Q: The target is the DUF2835 domain-containing protein from Aquisalimonas, and the binder is a 73-residue minibinder.
Target sequence: MATVDFTLNVSRDDMLAYYGGYSSQVVVCSDDGVWVQFPANRLRAFVNHDGVHGRFRLYYDESGRIERLDRL
Starting binder: MSEYEQLKALVKEYWKMFMDLAKKVYASGLSPEKKQELQRIVIRATFAAQDLPPREAIKALEKAMEKLKALLQ

Backbone model:
């Protein structure tokens, strides 16, 4: 089990202005400069009127599968 | 094989070029504000690569690469 931490500041307009994709992926850069990709639907629990803002911890297994995404 | 499949493969090539540039621009030492802008550019470009018809996705990725280069100015 490995983790990466990152910060997101994506406005509601940025999320809505881009197509509303059916199975969209999100690519982020972690605090340590690690680039990770995960399904955008993992962010659904954290979307509000202002978009997605905060610090997050992504957990993934040895195969690179996403296990969990927490807001810190 | 098909034209559509060939174009989708080309989108993946452009997305890889875009990501390679994004990583180089990040490594150049951006201010916190420019790092956040880079993150937004990457999110928008990744959505475009996935959701637009292939030819439009390629154009969006080209424009996204121009925006990345502008962060170095």
């Amino acid at each position: 089990m490995a983790t990466v931490d990152f910060t997101l500041n994506v406005s509601r307009d940025d999320m809505l202005a881009y197509y509303g994709g059916y199975s969209s992926q999100v690519v982020v850069c972690s605090d340590d400069g690690v680039w990770v990709q995960f399904p955008a639907n993992r962010l659904r629990a954290f979307v509000n009127h202002d978009g997605v803002h905060g610090r997050f911890r992504l957990y993934y297994d040895e195969s690179g599968r996403i296990e969990r995404l927490d807001r810190l | 094989m098909s034209e559509y499949e060939q174009l989708k493969a080309l989108v993946k090539e452009y997305w890889k070029m875009f990501m390679d540039l994004a990583k180089k621009v990040y490594a150049s030492g951006l201010s916190p504000e420019k790092k956040q802008e880079l993150q937004r550019i990457v999110i928008r470009a990744t959505f475009a690569a996935q959701d637009l018809p292939p030819r439009e996705a390629i154009k969006a990725l080209e424009k996204a690469m121009e925006k990345l280069k502008a962060l170095l100015q």
Structures and outcomes alike are computed, not measured: whether a change helps, hurts or leaves binding alone is a model's judgment.

Q: Trial 1 makes two substitutions in the binder's second helix: glutamine 36 to glutamate and alanine 48 to tyrosine. Gln36 only grazes the target's Asn9, and Ala48 has no steady contact. What happens?

A: The modelled interface deteriorates, so the starting design remains the current lead. Glu36 still only grazes Asn9, and Tyr48 finds no steady partner. Nearby, the binder's Phe47 loses the target's Met15 and Val26. Perhaps the bulkier residue 48 disturbs its neighbor, but the pair was tested together.

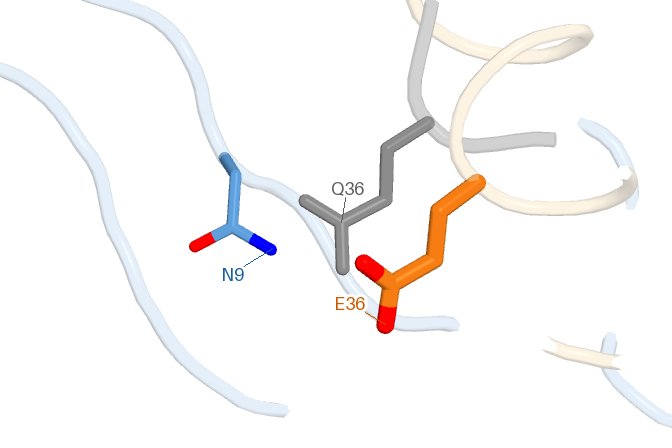
Glutamine 36 to glutamate, old side chain gray and new one orange, with the target's Asn9 in blue. Here and below, any dashes link polar atoms that lie close in one sampled model; the description keeps to bonds found in a majority of the models.

Q: Trial 2 combines glutamine 36 to methionine with phenylalanine 47 to leucine. Phe47 sits among the target's Met15, Tyr18, Ser24, Val26 and Ala40; Gln36 is still at the edge of Asn9. Does the exchange pay?

A: It is a poorer predicted binder, and the current lead stands. Leu47 reaches only the target's Ala17 and Tyr18, while Met36 gains nothing. The binder's Gln39 also trades its hydrogen bonds to the backbone of Val27 and Cys29 for others at Thr7 and Asn9. A likely reason is that leucine fills less of the space than phenylalanine.

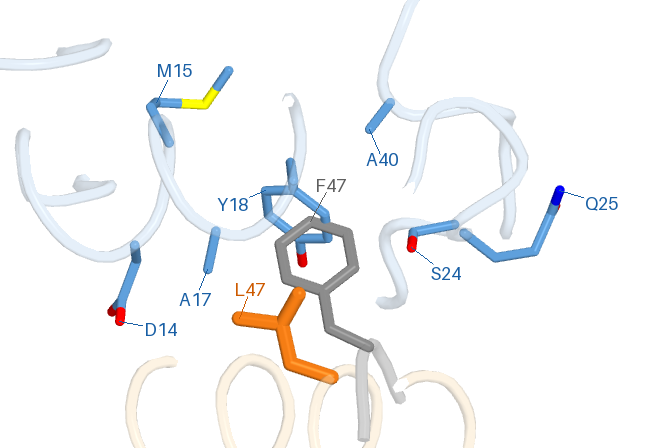
Phenylalanine 47 to leucine, near the target's Met15, Tyr18, Ser24 and Ala40.

Q: Trial 3 changes tyrosine 26 to tryptophan in the first helix and arginine 44 to leucine in the second. Tyr26 lies against the target's Cys29, Gly33 and Trp35; Arg44 forms a salt bridge with Asp14. What do the predictions say?

A: The pair is computed to be favorable and becomes the current lead. Trp26 keeps all three neighbors. Leu44 gives up the charge pairing but touches Asp14 and Tyr18, while the binder's Arg40 now forms a salt bridge with Asp14. The gain may reflect a larger aromatic surface at 26 and a greasy contact at 44 with the charge pairing preserved; the trial cannot divide the credit.

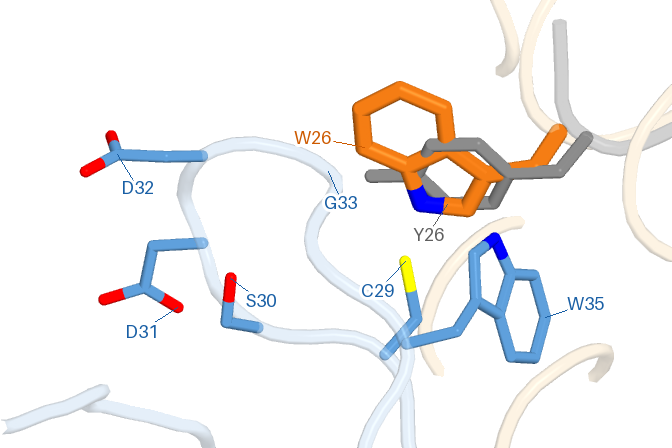
Tyrosine 26 to tryptophan, beside the target's Cys29, Gly33 and Trp35.

Q: Trial 4 tries glutamine 36 to serine and glutamine 50 to histidine. In the current lead, Gln36 touches the target's Thr7 and hydrogen-bonds to Asn9; Gln50 touches Ser24 and Gln25 and hydrogen-bonds to Gln25's backbone. How does this do?

A: It is less likely to bind, by the model, and is not kept. Ser36 merely grazes Asn9, and His50 keeps only the contact with Gln25. Serine is probably too short to replace glutamine's reach, and the backbone bond at 50 is gone as well.

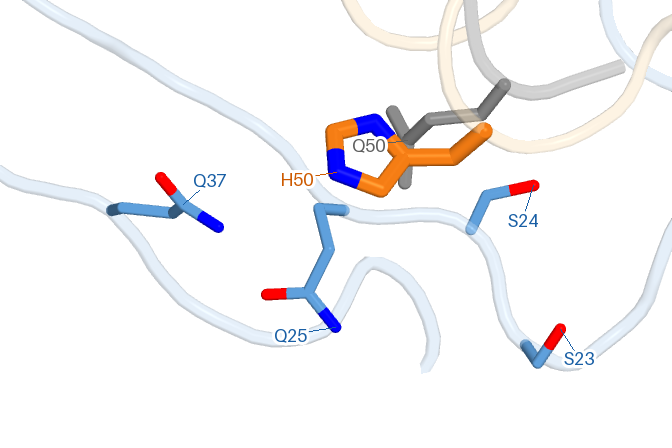
Glutamine 50 to histidine, near the target's Ser24 and Gln25.

Q: Trial 5 makes four substitutions in the second helix: glutamine 39 to leucine, isoleucine 43 to leucine, leucine 44 to isoleucine and phenylalanine 47 to asparagine. Gln39 touches the target's Val28 and Cys29 and bonds to Cys29's backbone; Ile43 touches Val28; Leu44 meets Asp14 and Tyr18; Phe47 covers Met15, Tyr18, Tyr19, Val26 and Ala40. What is the result?

A: The set is far inferior by the score, and the current lead is unchanged. Leu39 shifts to Trp35 without a hydrogen bond, Leu43 moves to Tyr18 and Tyr19, and Ile44 keeps only Tyr18. Asn47 bonds to Tyr18's backbone but loses most of its greasy neighbors. Swapping polar for greasy at 39 and the reverse at 47 plausibly mismatches both sites, though four changes are entangled.

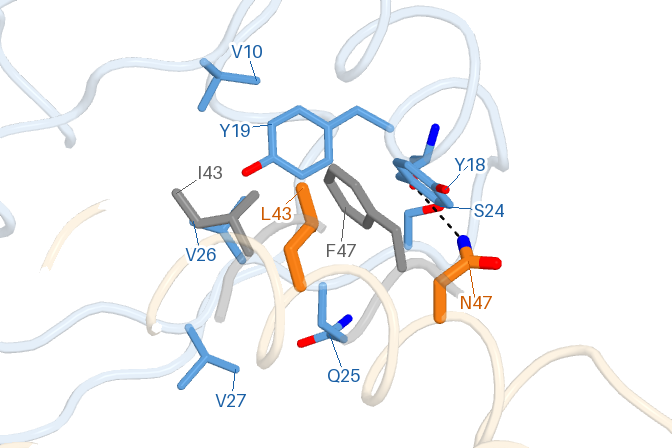
Phenylalanine 47 to asparagine and isoleucine 43 to leucine, near the target's Tyr18, Tyr19 and Val26.

Q: Trial 6 brings alanine 22 to glutamate, arginine 40 to leucine, alanine 48 to phenylalanine and glutamine 50 to glutamate. Ala22 grazes the target's Trp35, Arg40 pairs with Asp14, Ala48 touches Tyr18, and Gln50 holds Ser24 and Gln25. Where does that lead?

A: The substitutions are computed to be strongly unfavorable and are dropped. The model settles on no reliable placement, so the new contacts cannot be read. Losing the positive charge opposite Asp14 may contribute.

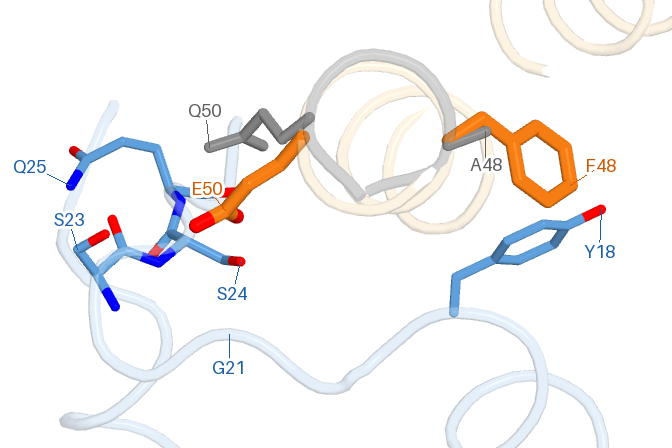
Glutamine 50 to glutamate and alanine 48 to phenylalanine, laid onto the earlier design's pose near the target's Tyr18, Ser24 and Gln25.

Q: Trial 7 pairs glutamine 39 to isoleucine with phenylalanine 47 to histidine. Gln39 still bonds to Cys29's backbone, and Phe47 still fills the space around the target's Met15, Tyr18, Tyr19, Val26 and Ala40. Does the pair hold up?

A: It is a much poorer predicted binder, and the current lead remains. The predicted placement is too uncertain to assign contacts. Isoleucine's side chain cannot hydrogen-bond and histidine is more polar than phenylalanine, which may explain the result.

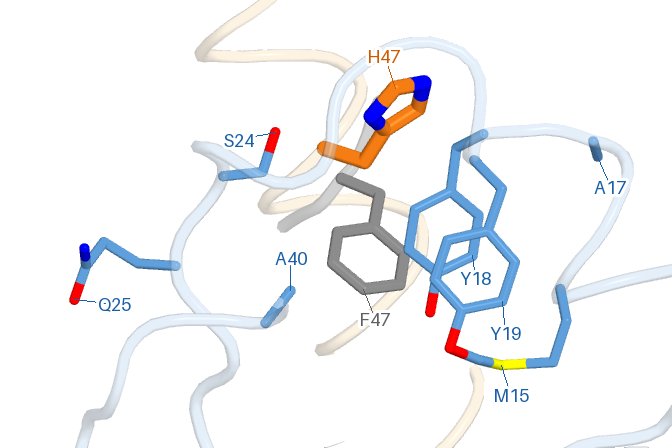
Phenylalanine 47 to histidine, near the target's Met15, Tyr18, Tyr19 and Ala40.

Q: Trial 8 offers glutamine 36 to arginine and alanine 48 to leucine. Gln36 touches the target's Thr7 and bonds to Asn9; Ala48 rests on Tyr18. What changes?

A: The modelled interface deteriorates sharply, so neither is carried forward. Arg36 only grazes Asn9, and Leu48 still rests on Tyr18. Elsewhere the binder's Phe47 loses Met15 and its Leu52 loses Tyr18. The lost hydrogen bond at 36 is one likely cost.

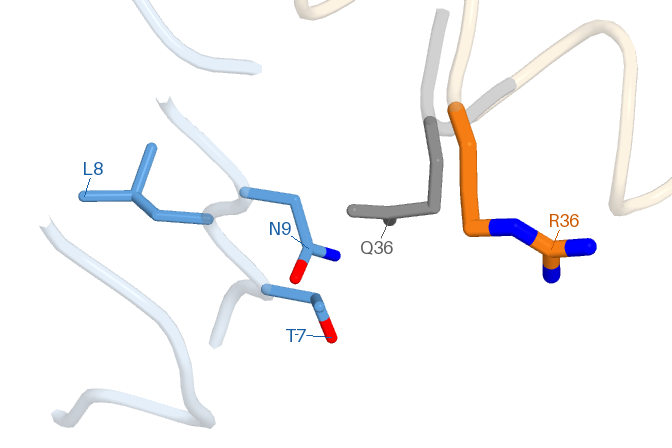
Glutamine 36 to arginine, beside the target's Thr7, Leu8 and Asn9.

Q: Trial 9 shortens two side chains: glutamine 39 to asparagine and isoleucine 43 to valine. Gln39 touches the target's Val28 and Cys29 and bonds to Cys29's backbone; Ile43 touches Val28. How is it judged?

A: It is superior by the score and becomes the current lead. Asn39 retains the bond to Cys29's backbone, and both new residues touch the target's Leu8. Some contacts appear and others vanish, including Trp26 with Trp35, so the contacts alone do not explain the gain. Asparagine does at least keep the polar group that position 39 uses.

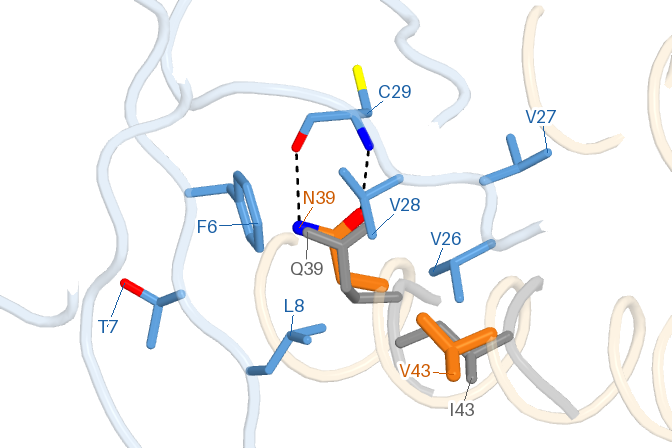
Glutamine 39 to asparagine and isoleucine 43 to valine, near the target's Leu8, Val28 and Cys29.

Q: Trial 10 makes tyrosine 14 to arginine, threonine 46 to arginine, alanine 49 to serine and aspartate 51 to asparagine. Tyr14 and Ala49 have no steady target contact; Thr46 grazes several strand residues; Asp51 touches Gly20, Tyr22 and Ser23, with hydrogen bonds in that loop. What follows?

A: The group is more likely to bind, by the model, and becomes the current lead. Arg46 touches the target's Gln25 and Val27 and hydrogen-bonds to Gln37. Asn51 touches Gly20 and bonds to Ser24 and to Tyr18's backbone. Arginine's longer, polar side chain probably helps at 46, but the four are not separated, and Arg14 and Ser49 still lack steady contacts.

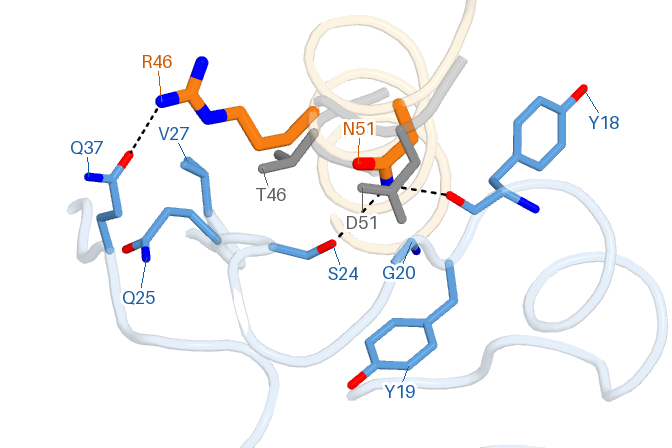
Aspartate 51 to asparagine and threonine 46 to arginine, near the target's Tyr18, Gly20, Ser24, Gln25 and Gln37.

Q: Trial 11 turns methionine 19 and lysine 23 to phenylalanine, arginine 46 to leucine and asparagine 51 to histidine. Met19 touches the target's Val27 and Trp35, Lys23 touches Trp35, and Arg46 and Asn51 hold the contacts just described. Is it an advance?

A: No, the combination is computed to be highly unfavorable, and the current lead stays. Both phenylalanines touch Trp35, but Phe19 loses Val27. Leu46 rests on Gln25, Val26 and Val27 without the bond to Gln37, and His51 keeps only Gly20. The lost polar bonds at 46 and 51 are a reasonable suspect.

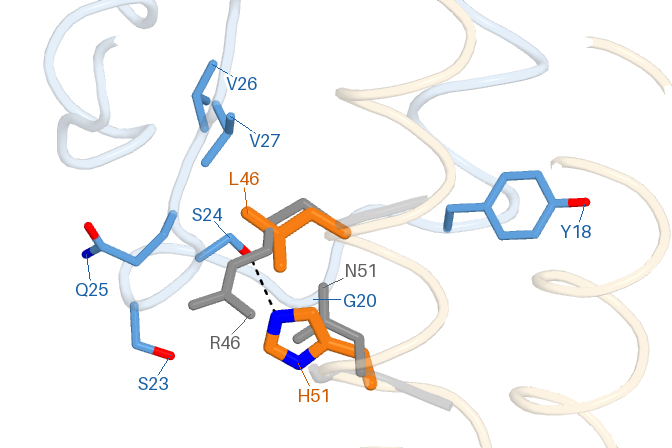
Asparagine 51 to histidine and arginine 46 to leucine, near the target's Tyr18, Gly20, Ser24 and Gln25.

Q: Trial 12 tests alanine 22 to leucine with leucine 38 to methionine. Both original residues lie against the target's Trp35. What is the verdict?

A: It is a far poorer predicted binder and is set aside. Leu22 and Met38 still touch Trp35, yet the binder's Met19 loses Val27 and Trp35, and Lys23 loses Trp35. The larger residue at 22 may crowd its neighbors.

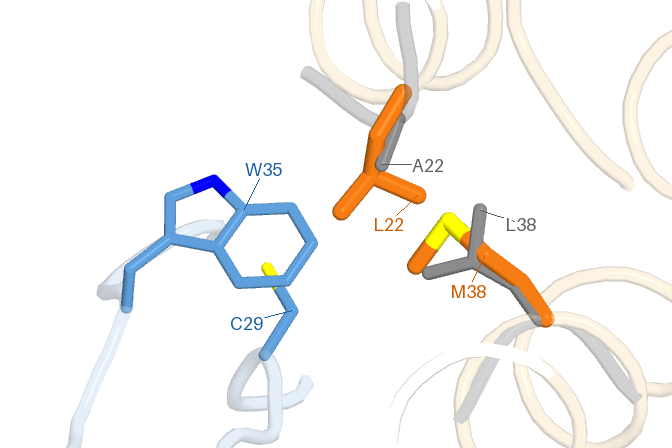
Leucine 38 to methionine and alanine 22 to leucine, beside the target's Cys29 and Trp35.

Q: Trial 13 makes leucine 38 to alanine, arginine 40 to glutamine, valine 43 to tryptophan and leucine 44 to proline. These positions touch the target's Trp35, pair with Asp14, touch Leu8, and touch Asp14 and Tyr18, respectively. What does the model make of them?

A: By the score the set is far inferior, leaving the current lead in place. No dependable placement emerges. Proline tends to break helices, a likely problem at 44, though any of the four could contribute.

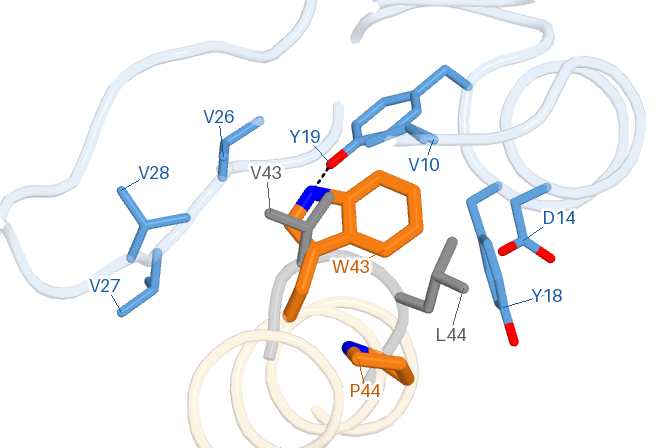
Valine 43 to tryptophan and leucine 44 to proline, near the target's Val10, Asp14 and Tyr18.

Q: Trial 14 introduces lysine 35 to arginine, asparagine 39 to aspartate, valine 42 to alanine and phenylalanine 47 to histidine. Lys35 grazes the target's Asp31; Asn39 bonds to the backbone of Thr7 and Cys29; Val42 touches Val27 and Trp35; Phe47 sits amid Met15, Tyr18, Tyr19, Ser24, Val26 and Ala40. How does it come out?

A: The modelled interface is much worse, and nothing is kept. Arg35 changes little, Asp39 loses the Thr7 bond, Ala42 only grazes its old partners, and His47 retains Tyr18 alone. Less greasy surface at 42 and 47 is the likeliest cost.

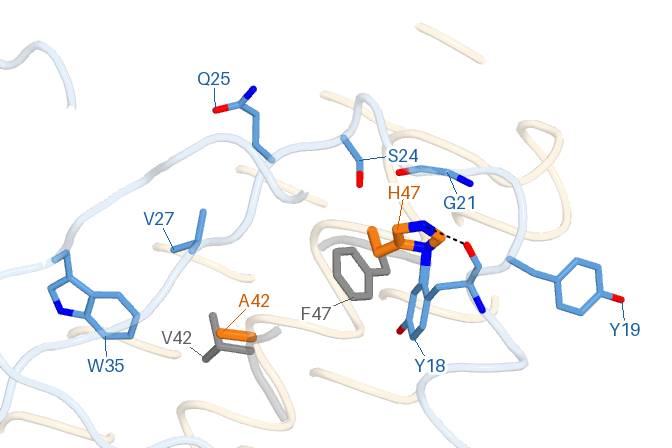
Phenylalanine 47 to histidine and valine 42 to alanine, near the target's Tyr18, Val27 and Trp35.

Q: Trial 15 joins phenylalanine 47 to asparagine with alanine 48 to glutamine. Phe47 has the same broad set of neighbors, and Ala48 touches the target's Tyr18. What now?

A: This version is much less likely to bind, by the model, so the current lead persists. Asn47 touches only Ala17 and Tyr18, and Gln48 has no steady contact. Asn51 also loses its bond to Tyr18's backbone. A small polar residue probably suits the greasy site at 47 poorly.

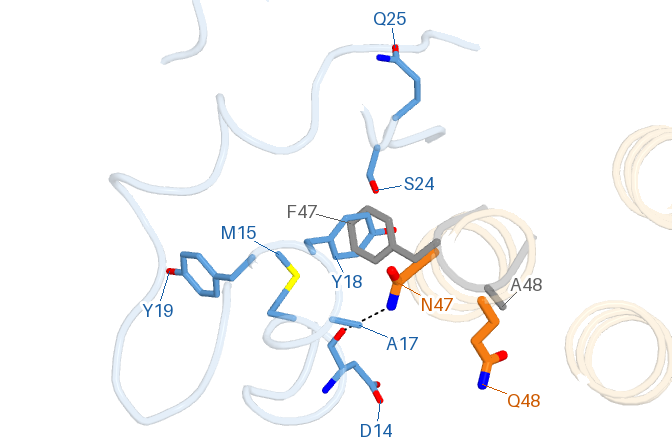
Phenylalanine 47 to asparagine and alanine 48 to glutamine, near the target's Met15, Tyr18 and Tyr19.

Q: Trial 16 combines lysine 23 to glutamate, asparagine 39 to isoleucine, valine 43 to leucine and phenylalanine 47 to leucine. Lys23 touches the target's Trp35, Asn39 bonds to the backbone of Thr7 and Cys29, Val43 touches Leu8, and Phe47 is as before. Does this succeed?

A: It is computed to be unfavorable and is not adopted. Glu23 still touches Trp35, and Leu43 adds Val26. Ile39 rests on Val28 and Cys29 without hydrogen bonds, however, and Leu47 keeps only Tyr18 and Val26. Those losses plausibly outweigh the gain.

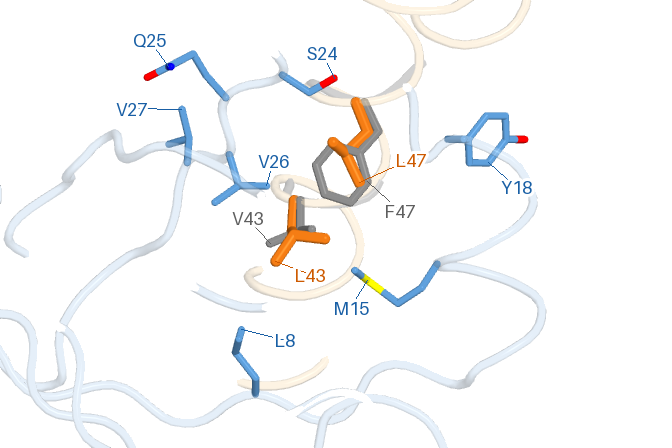
Phenylalanine 47 to leucine and valine 43 to leucine, near the target's Leu8, Met15, Tyr18 and Val26.

Q: Trial 17 has alanine 22 to tyrosine and leucine 44 to glutamine. Ala22 touches the target's Trp35; Leu44 touches Asp14 and Tyr18. What is predicted?

A: A far poorer predicted binder results, and the current lead is retained. With no trustworthy placement, the contacts offer no explanation. Tyrosine's bulk at 22 is one possible cause.

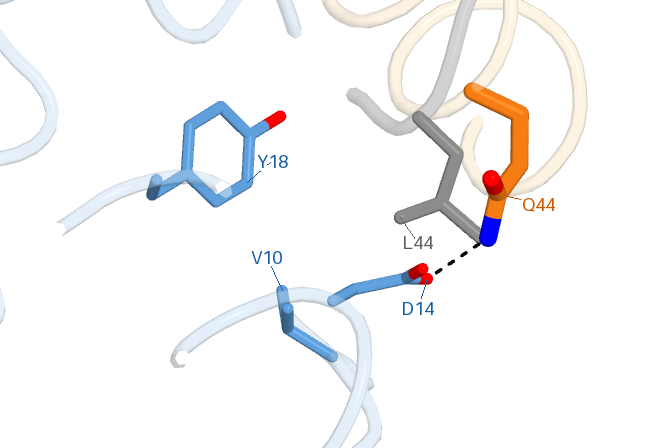
Leucine 44 to glutamine, near the target's Val10, Asp14 and Tyr18.

Q: Trial 18 changes valine 43 to methionine and arginine 46 to aspartate. Val43 touches the target's Leu8; Arg46 touches Gln25 and Val27 and bonds to Gln37. Which way does it go?

A: It is inferior by the score, and the current lead holds. Met43 gains the target's Met15, Val26 and Leu43, but Asp46 keeps only a bond to Val27's backbone. The shorter side chain at 46 probably costs more than methionine adds.

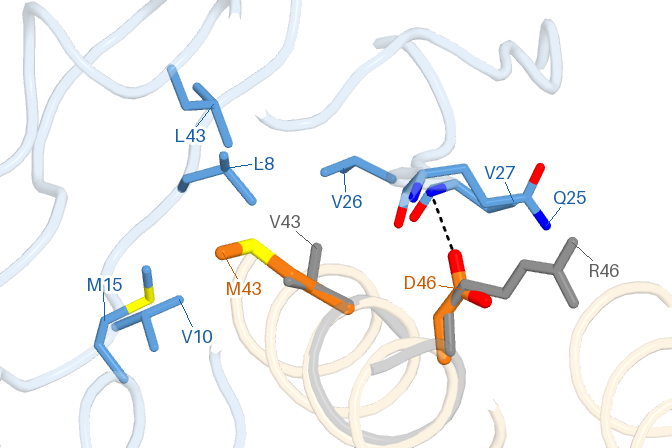
Valine 43 to methionine and arginine 46 to aspartate, near the target's Leu8, Met15, Gln25, Val27 and Leu43.

Q: Trial 19 substitutes asparagine 39 to histidine and leucine 44 to tyrosine. Asn39 bonds to the backbone of the target's Thr7 and Cys29; Leu44 touches Asp14 and Tyr18. What is the outcome?

A: The pair is computed to be strongly unfavorable and is rejected. The model gives no reliable placement, so the cause stays open; both new side chains are bulkier than those they replace.

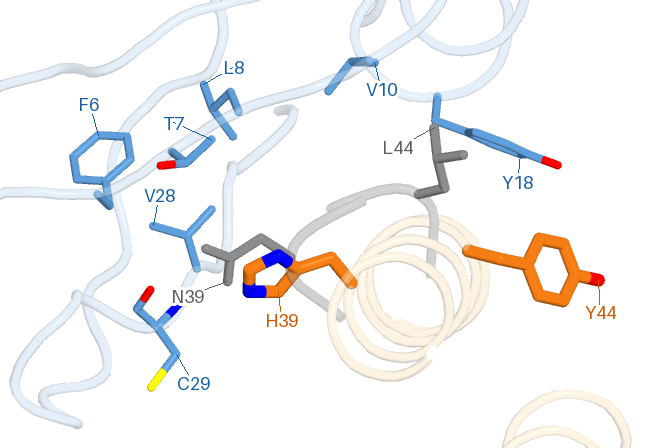
Asparagine 39 to histidine and leucine 44 to tyrosine, near the target's Thr7, Leu8, Tyr18 and Cys29.

Q: Which design is best overall?

A: The lead set in trial 10, which is a far better predicted binder than the starting design. It carries the substitutions from trials 3, 9 and 10.
Final binder: MSEYEQLKALVKERWKMFMDLAKKVWASGLSPEKKQELNRIVVLARFASQNLPPREAIKALEKAMEKLKALLQ

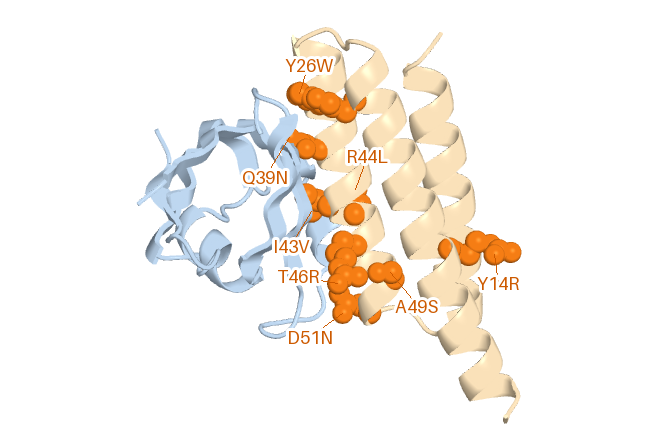
The whole final complex, target pale blue and binder pale orange, with side chains that differ from the start as orange spheres.

Q: What does this target want from a binder?

A: The predictions favor a greasy core with polar contacts around it. Phe47 is central, nestled among the target's Met15, Tyr18, Val26 and Ala40; leucine, histidine and asparagine there appear only in losing trials, though always with companions. Around the target's Val27 and Trp35, the predictions favor Met19, Leu38 and Val42, with tryptophan at 26 and small alanine at 22. Alanine also looks best at 48, where larger residues never appear in a winning trial.

Polar reach matters elsewhere. Gln36 serves Thr7 and Asn9, Asn39 bonds to the strand backbone, and Gln50 and Asn51 bond near the Tyr18 to Gln25 stretch. Arg46 reaches Gln37, and Arg40 supplies the positive charge for Asp14. Valine at 43 and leucine at 44 complete the favored set.

What to avoid, by the same predictions, is polarity at 47, greasy residues at 39, bulk at 22 or 48, and loss of the positive charge at 40. Because every trial changed at least two residues, these are patterns across combinations, not isolated effects.